# Varying a nanobody against YffB

The target is the bacterial protein YffB: MKLYGIPNCNTVKKARTWLDENSVAYEFHDFKKLGIDEATIKQWLTQQPWDKLVNRAGMTWRNLSDAEIATVTDNLSAMQLMMTKTSVIKRPLLVKDDSLLALGFDEATYQQLFNH

The starting nanobody, numbered sequentially along its chain: EVQLVESGGGLVQPGGSLRLSCAASGFTFSNYVMSWVRQAPGKGLEWIGRINLLGRTGYNPSLKSLVTISRDNSKNTLYLQMNSLRAEDTATYYCARNALFQGGRMDIWGQGTTVTVSS

Computed backbone of the complex, before any changes:
């Protein structure tokens, strides 16, 4: 189990707290310390299209210039953006055996995956 | 070709026990929450319970004393153990895969196996 995100993000903190309190083991991947490699993003893009992985409602996306936004038109161009500005990636991402299990933190989703 | 195939149904006497199996193929079984659901003749669907990625189970409170759900990820198989069966447990029993990302909506269903409890 891997959890990808930024440790100071409130949503990521909620997910980590929930996993810890419910005894779910995971390895944390800090985007700010480790970045993200192309192979990992490609693997995610085989499962979800780029518009599901990129947070276009967040401030990082909204602060892009019109020229920058115009370059993001497919999985390949979105991958380049995600590698250079990891804060556009929806966070946290929960991954098991290269499968995306959850995007963002939704307690009902985490309850269904791990508790009942 | 995602597929779920139930087996182990049949005729059983009241007070008897039965174990149903559900063979999964075409997806990574160990990454999904799995559910059992039943439908008695002329009735709606009744959720029995689910088993998650850690093997933790949740049950319909009215059925909790009668059923046990387990999984064997090495065999891609889901199980339903039923004990102390009664005539009202006569139903078609379905296994289902719970979708990722969609609040536990069941997205793939087996064709069902029929259990008849009759003396």
């Amino acid at each position: 189990m891997k959890l990808y995100g930024i440790p100071n993000c409130n949503t990521v903190k909620k997910a980590r707290t929930w996993l810890d309190e419910n005894s779910v083991a995971y390895e944390f991947h800090d985007f700010k310390k480790l970045g993200i490699d192309e192979a990992t993003i490609k693997q995610w893009l085989t499962q979800q299209p780029w518009d599901k992985l990129v947070n276009r409602a967040g401030m990082t996306w909204r602060n892009l210039s019109d020229a920058e936004i115009a370059t993001v038109t497919d999985n390949l161009s979105a991958m380049q953006l995600m590698m250079t500005k990891t804060s556009v990636i929806k966070r946290p991402l929960l991954v098991k055996d290269d499968s995306l299990l959850a995007l963002g933190f939704d307690e009902a989703t985490y309850q269904q995956l791990f508790n009942h | 070709e995602v597929q779920l195939v139930e087996s182990g149904g049949g005729l059983v006497q009241p007070g008897g026990s039965l174990r149903l199996s559900c063979a999964a193929s075409g997806f990574t079984f160990s990454n999904y929450v799995m559910s059992w659901v039943r439908q008695a003749p002329g009735k709606g669907l009744e959720w029995i319970g689910r088993i998650n990625l850690l093997g933790r189970t949740g049950y319909n409170p009215s059925l909790k004393s009668l059923v046990t759900i387990s999984r064997d990820n090495s065999k891609n198989t889901l199980y339903l153990q039923m004990n102390s069966l009664r005539a009202e447990d006569t139903a078609t029993y379905y296994c289902a895969r719970n979708a990722l990302f969609q609040g536990g909506r069941m997205d793939i269903w087996g064709q069902g196996t029929t259990v008849t409890v009759s003396s």

All structures and changes in binding described here are computed predictions, not laboratory measurements.

## The CDR3 and CDR2 contacts

The first trial, L100W, replaces a CDR3 leucine that rests against the target's Leu101. The variant is predicted to bind far worse and cannot be placed reliably on the target. Tryptophan may be too bulky here, and the starting design remains the template, the best design so far.

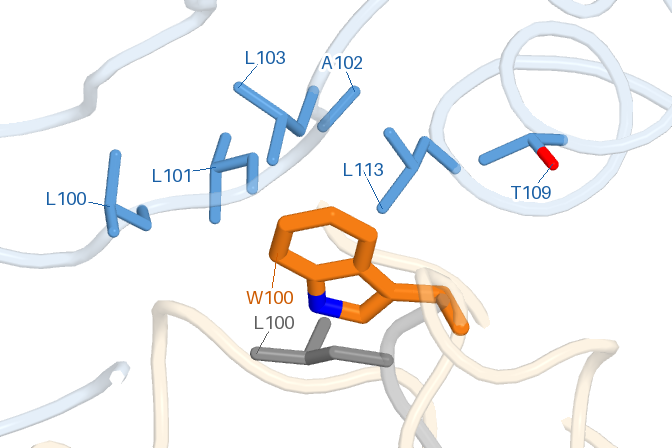
L100W near target Leu100, Leu101 and Leu113, with the old side chain gray, the new one orange and target residues blue. Throughout, dashed lines are the polar contacts of just the one model drawn; a bond that most other predictions lack is treated as absent in the text.

N52L changes a CDR2 asparagine that touches target Leu113 and Phe114 and hydrogen-bonds to the latter's backbone. Predicted affinity falls, and no dependable complex emerges. Leucine is similar in size, but its side chain cannot form hydrogen bonds, a likely cause.

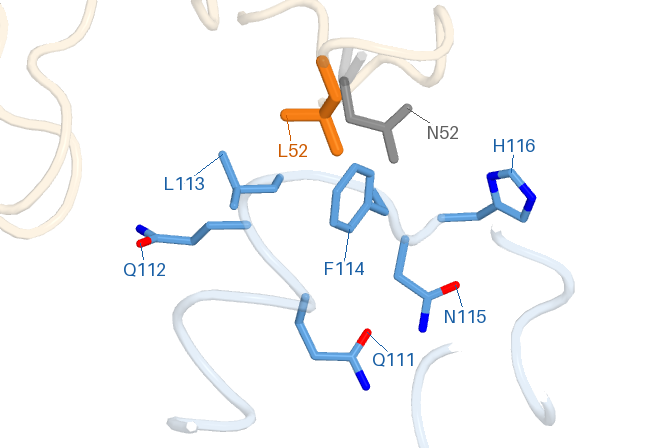
N52L beside the target stretch from Gln111 to His116.

F101L alters the CDR3 residue lying against target Leu100, Leu101 and Ala102. This design is predicted to bind far better and becomes the template. The leucine keeps those contacts and adds target Gln48, although binder Gly104 loses its backbone hydrogen bond to target Gln112. A branched aliphatic side chain probably fits this hydrophobic patch better than a flat ring.

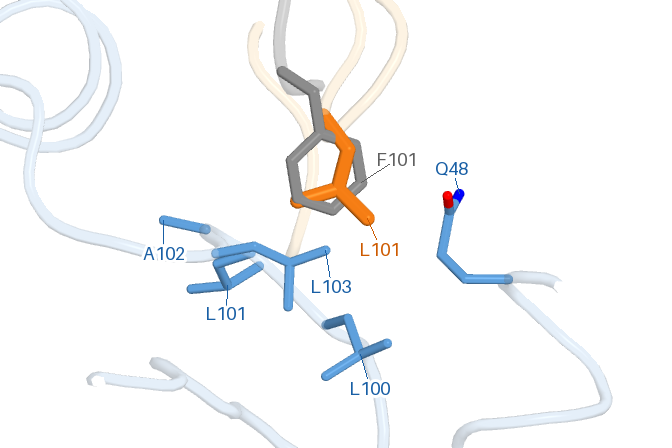
F101L with target Gln48 and Leu100 through Leu103.

R56N/G103S changes both loops. Binder Arg56 hydrogen-bonds to target Asn115 and the Phe114 backbone, while Gly103 only grazes target Gln112. Predicted affinity rises, and both mutations are carried forward. Asn56 keeps the backbone bond and lies against target Asn115 and His116, whereas Ser103 still makes little contact. Binder Asn52 gains a hydrogen bond to the target's Gln112 backbone, and Leu53 meets target Phe114. The shorter residue at 56 may let CDR2 settle closer, but neither mutation is tested alone.

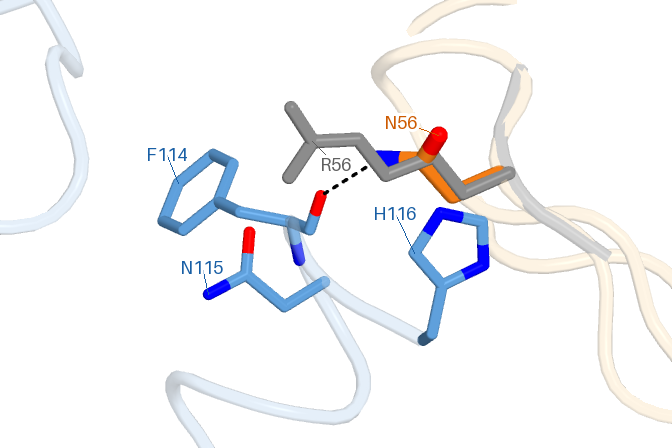
R56N next to target Phe114, Asn115 and His116.

## Around target Lys96 and Phe114

In CDR1, S30D replaces a serine that only brushes target Lys96. Predicted affinity is essentially unchanged, so the template keeps serine. The aspartate makes equally little contact, perhaps too little for the opposite charges to matter.

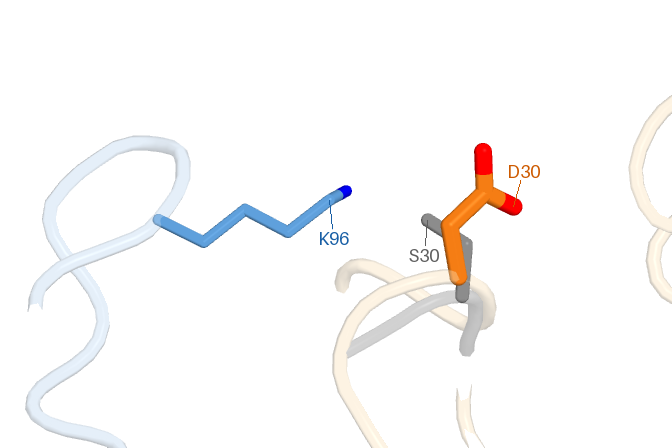
S30D near target Lys96.

L54N swaps out a CDR2 leucine that leans on target Phe114. The mutation is computed to be unfavorable. Asparagine still touches Phe114 and adds a hydrogen bond to its backbone, but this apparently does not repay the loss of nonpolar surface. A polar group must give up bonds to water before it can bond across an interface.

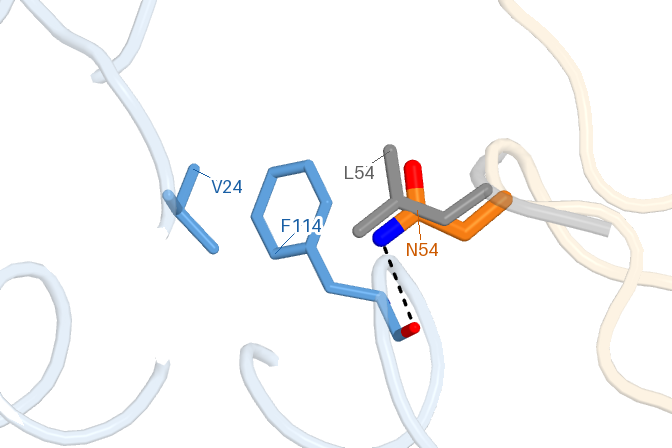
L54N with target Val24 and Phe114.

## Binder position 52 and the middle of CDR3

N52I/L101R replaces binder Asn52, now hydrogen-bonded to the target backbone at Gln112, Phe114 and Asn115, and binder Leu101, which contacts target Gln48 and Leu100 through Leu103. Predicted affinity falls sharply, and the binding mode becomes uncertain. Isoleucine lacks the amide for those bonds, and arginine brings charge to a hydrophobic patch, so either could be responsible.

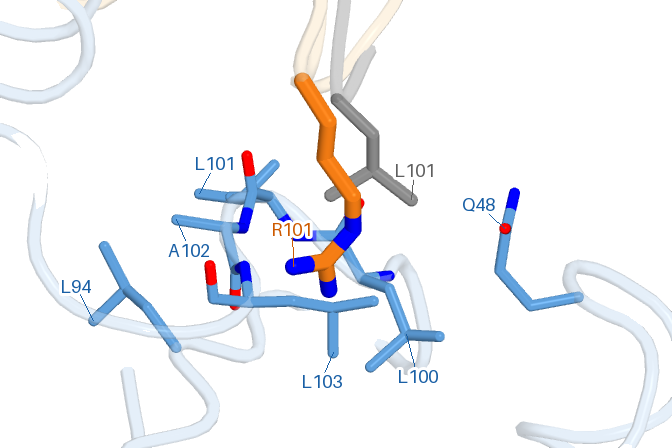
L101R, laid onto the earlier design's pose, among target Gln48, Leu94 and Leu100 through Leu103.

Q102N/S103L changes binder Gln102, which has no lasting target contact, and Ser103, which skims target Gln112. The pair is computed to be favorable and joins the template. Asn102 still has no steady partner, but Leu103 sits against target Gln112 and Leu113. Meanwhile, binder Leu53 loses its packing against target Leu113, and binder Leu100 loosens from target Leu101. New nonpolar contact at 103 plausibly outweighs these losses, though the trial does not separate the mutations.

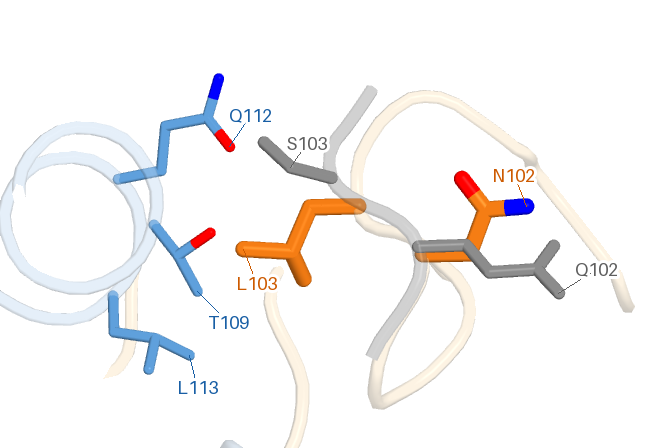
Q102N/S103L with target Thr109, Gln112 and Leu113.

N52Y/L101K again changes the binder asparagine that bonds to the target backbone and the leucine that covers the target's hydrophobic strand. This variant is predicted to bind far worse, with no trustworthy placement on the target. Tyrosine is probably too large to reproduce the asparagine's bonds, and lysine's charge would be costly to bury. Their separate effects are unknown.

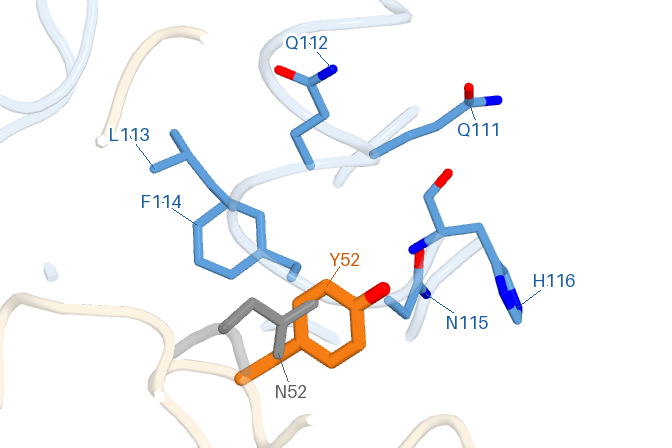
N52Y alongside target residues Gln111 to His116.

## Facing target Lys96, Ser99 and Leu101

N31R replaces a CDR1 asparagine that nestles against target Lys96 and Ser99, hydrogen-bonding to both side chains and to the Lys96 backbone. Predicted affinity falls steeply. Arginine gives up that network and touches target Asp97 instead, while binder Leu53 loses contact with target Phe114. The site seems to need a short polar side chain, which arginine overshoots.

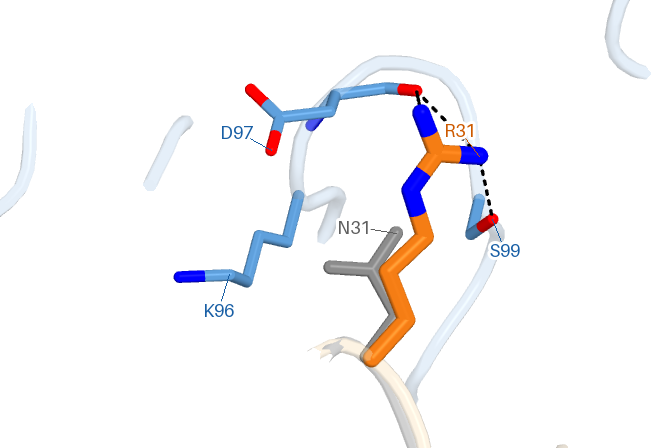
N31R with target Lys96, Asp97 and Ser99.

L53W enlarges a CDR2 residue that touches target Leu101 and Phe114 and shares a main-chain hydrogen bond with target Leu113. The change is computed to be strongly unfavorable. Tryptophan reaches target Lys96, Leu101, Leu113 and Phe114, but the main-chain bond disappears, as does binder Asn52's bond to target Gln112. New hydrogen bonds form elsewhere, including one from binder Arg50 to target His116. The large ring likely shifts CDR2 out of position, at a cost the added contacts do not cover.

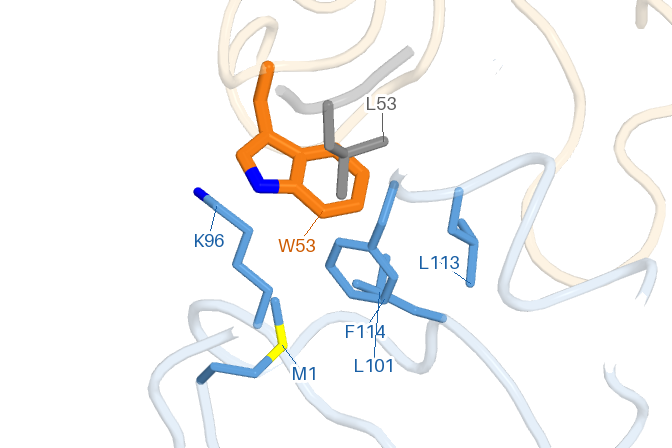
L53W among target Met1, Lys96, Leu101, Leu113 and Phe114.

L100Y changes a binder leucine that now only lightly touches target Ser99, Leu100 and Leu101. The design is predicted to bind far worse. Tyrosine hydrogen-bonds to target Ser99 and presses against it and Leu101. However, binder Asn31 loses its packing against that serine, and binder Leu53 parts from target Leu101 and Phe114. The ring appears to make its contacts by displacing its neighbors.

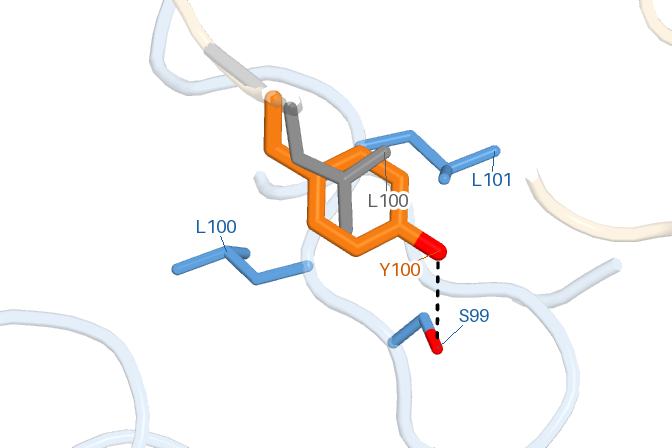
L100Y beside target Ser99, Leu100 and Leu101.

## The target's C-terminal end and nearby strands

N56T/L100F changes the same lightly engaged leucine along with binder Asn56, which bonds to the target's Phe114 backbone and touches Asn115 and His116. Predicted affinity falls a long way, and the modelled complex is too uncertain to show contacts. The result fits the other aromatic substitutions at binder position 100, although threonine's shorter reach may also contribute.

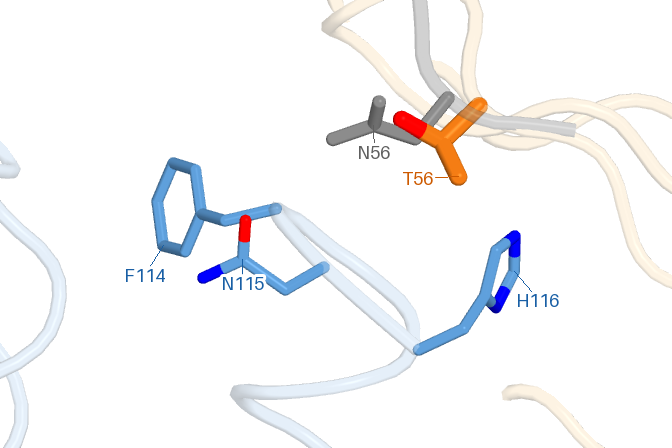
N56T near target Phe114, Asn115 and His116.

N31D/L103Y replaces binder Asn31, the partner of target Lys96 and Ser99, and binder Leu103, which lies against target Gln112 and Leu113. Together they are computed to be unfavorable. Asp31 forms a salt bridge with target Lys96 and still bonds to Ser99, but it loses the Lys96 backbone bond and sits near the target's negatively charged Asp97. Tyr103 hydrogen-bonds to the target's Leu101 backbone and touches Thr109 and Leu113, while binder Val33 loses its contact with that Leu113. Charge repulsion, crowding by the ring or both could explain the result.

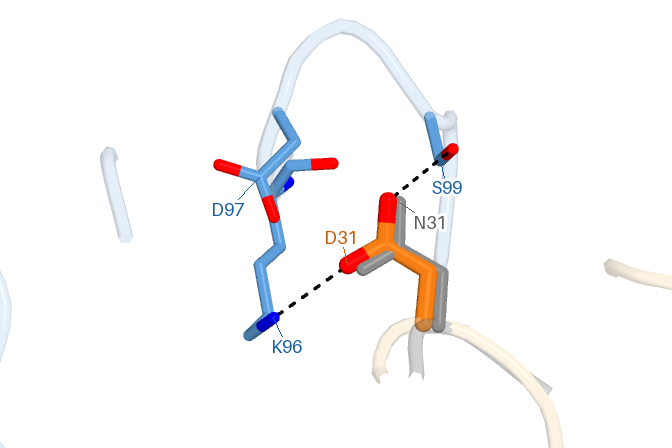
N31D among target Lys96, Asp97 and Ser99.

L54R returns to the CDR2 leucine resting on target Phe114. Predicted affinity stays about level, and the template keeps leucine. Arginine preserves that contact and hydrogen-bonds to target Asn115 and the backbones of Asn22, Ser23 and Phe114. Its long aliphatic stem may stand in for leucine, while the new bonds perhaps only offset the cost of shedding water and fixing a flexible side chain.

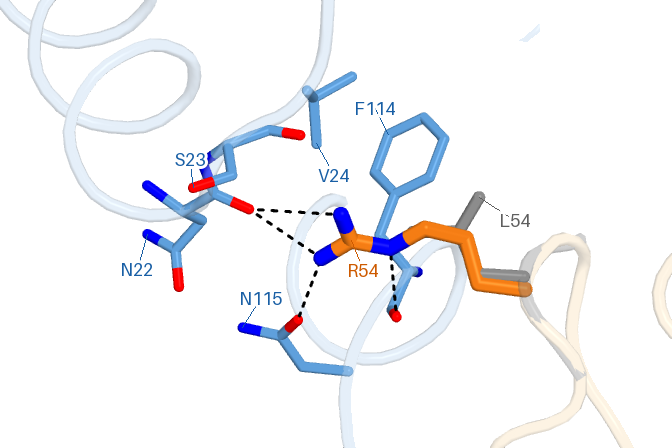
L54R with target Asn22, Ser23, Val24, Phe114 and Asn115.

N52I/L101F replaces binder Asn52, bonded to the target's C-terminal backbone, and restores phenylalanine where binder Leu101 meets target Gln48 and the hydrophobic strand. The variant is predicted to bind far worse, and its position on the target is unresolved. Both mutations may hurt, since removing the amide at 52 was unfavorable earlier and leucine far outperformed phenylalanine at 101.

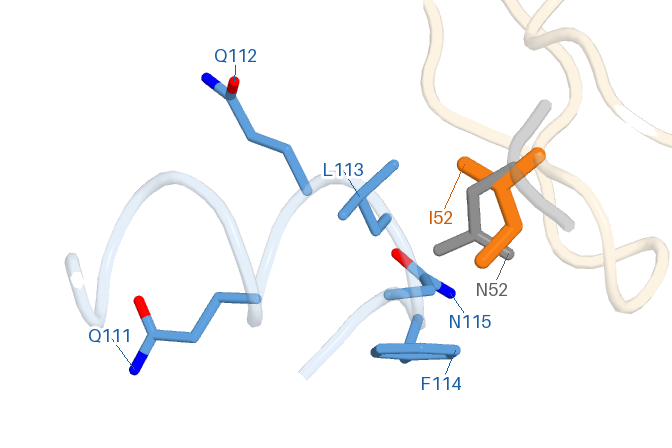
N52I beside the target stretch from Gln111 to Asn115.

## The whole interface

The best design carries R56N/F101L/Q102N/G103L and is predicted to bind far better than the start, with a confidently modelled interface.

Its sequence: EVQLVESGGGLVQPGGSLRLSCAASGFTFSNYVMSWVRQAPGKGLEWIGRINLLGNTGYNPSLKSLVTISRDNSKNTLYLQMNSLRAEDTATYYCARNALLNLGRMDIWGQGTTVTVSS

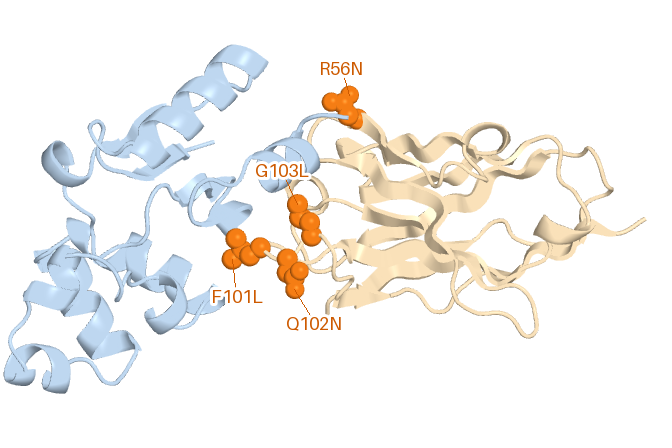
The final complex, with the target pale blue, the binder pale orange and side chains that differ from the start as orange spheres.

Against YffB, the predictions favor short polar side chains that bond to exposed backbone, combined with leucines on the hydrophobic surfaces. Binder Asn52 and Asn56 engage the target's C-terminal backbone, and Asn31 engages target Lys96 and Ser99. Single mutations support asparagine at 31 and 52, while the evidence at 56 comes only from pairs.

Leucine is favored at binder position 101, on the target's Leu100 to Leu103 strand, and at 53, where it preserves the main-chain bond to target Leu113. It probably also suits 103, against the target helix. Binder position 54 accepts leucine or arginine, both of which offer target Phe114 an aliphatic surface, and position 30 tolerates serine or aspartate.

The predictions argue against aromatic rings at binder positions 53, 100 and 101, against losing the amide at 31 or 52, and, less certainly, against positive charge at 101. They do not reward extra hydrogen bonds or contacts that come at the expense of neighboring ones.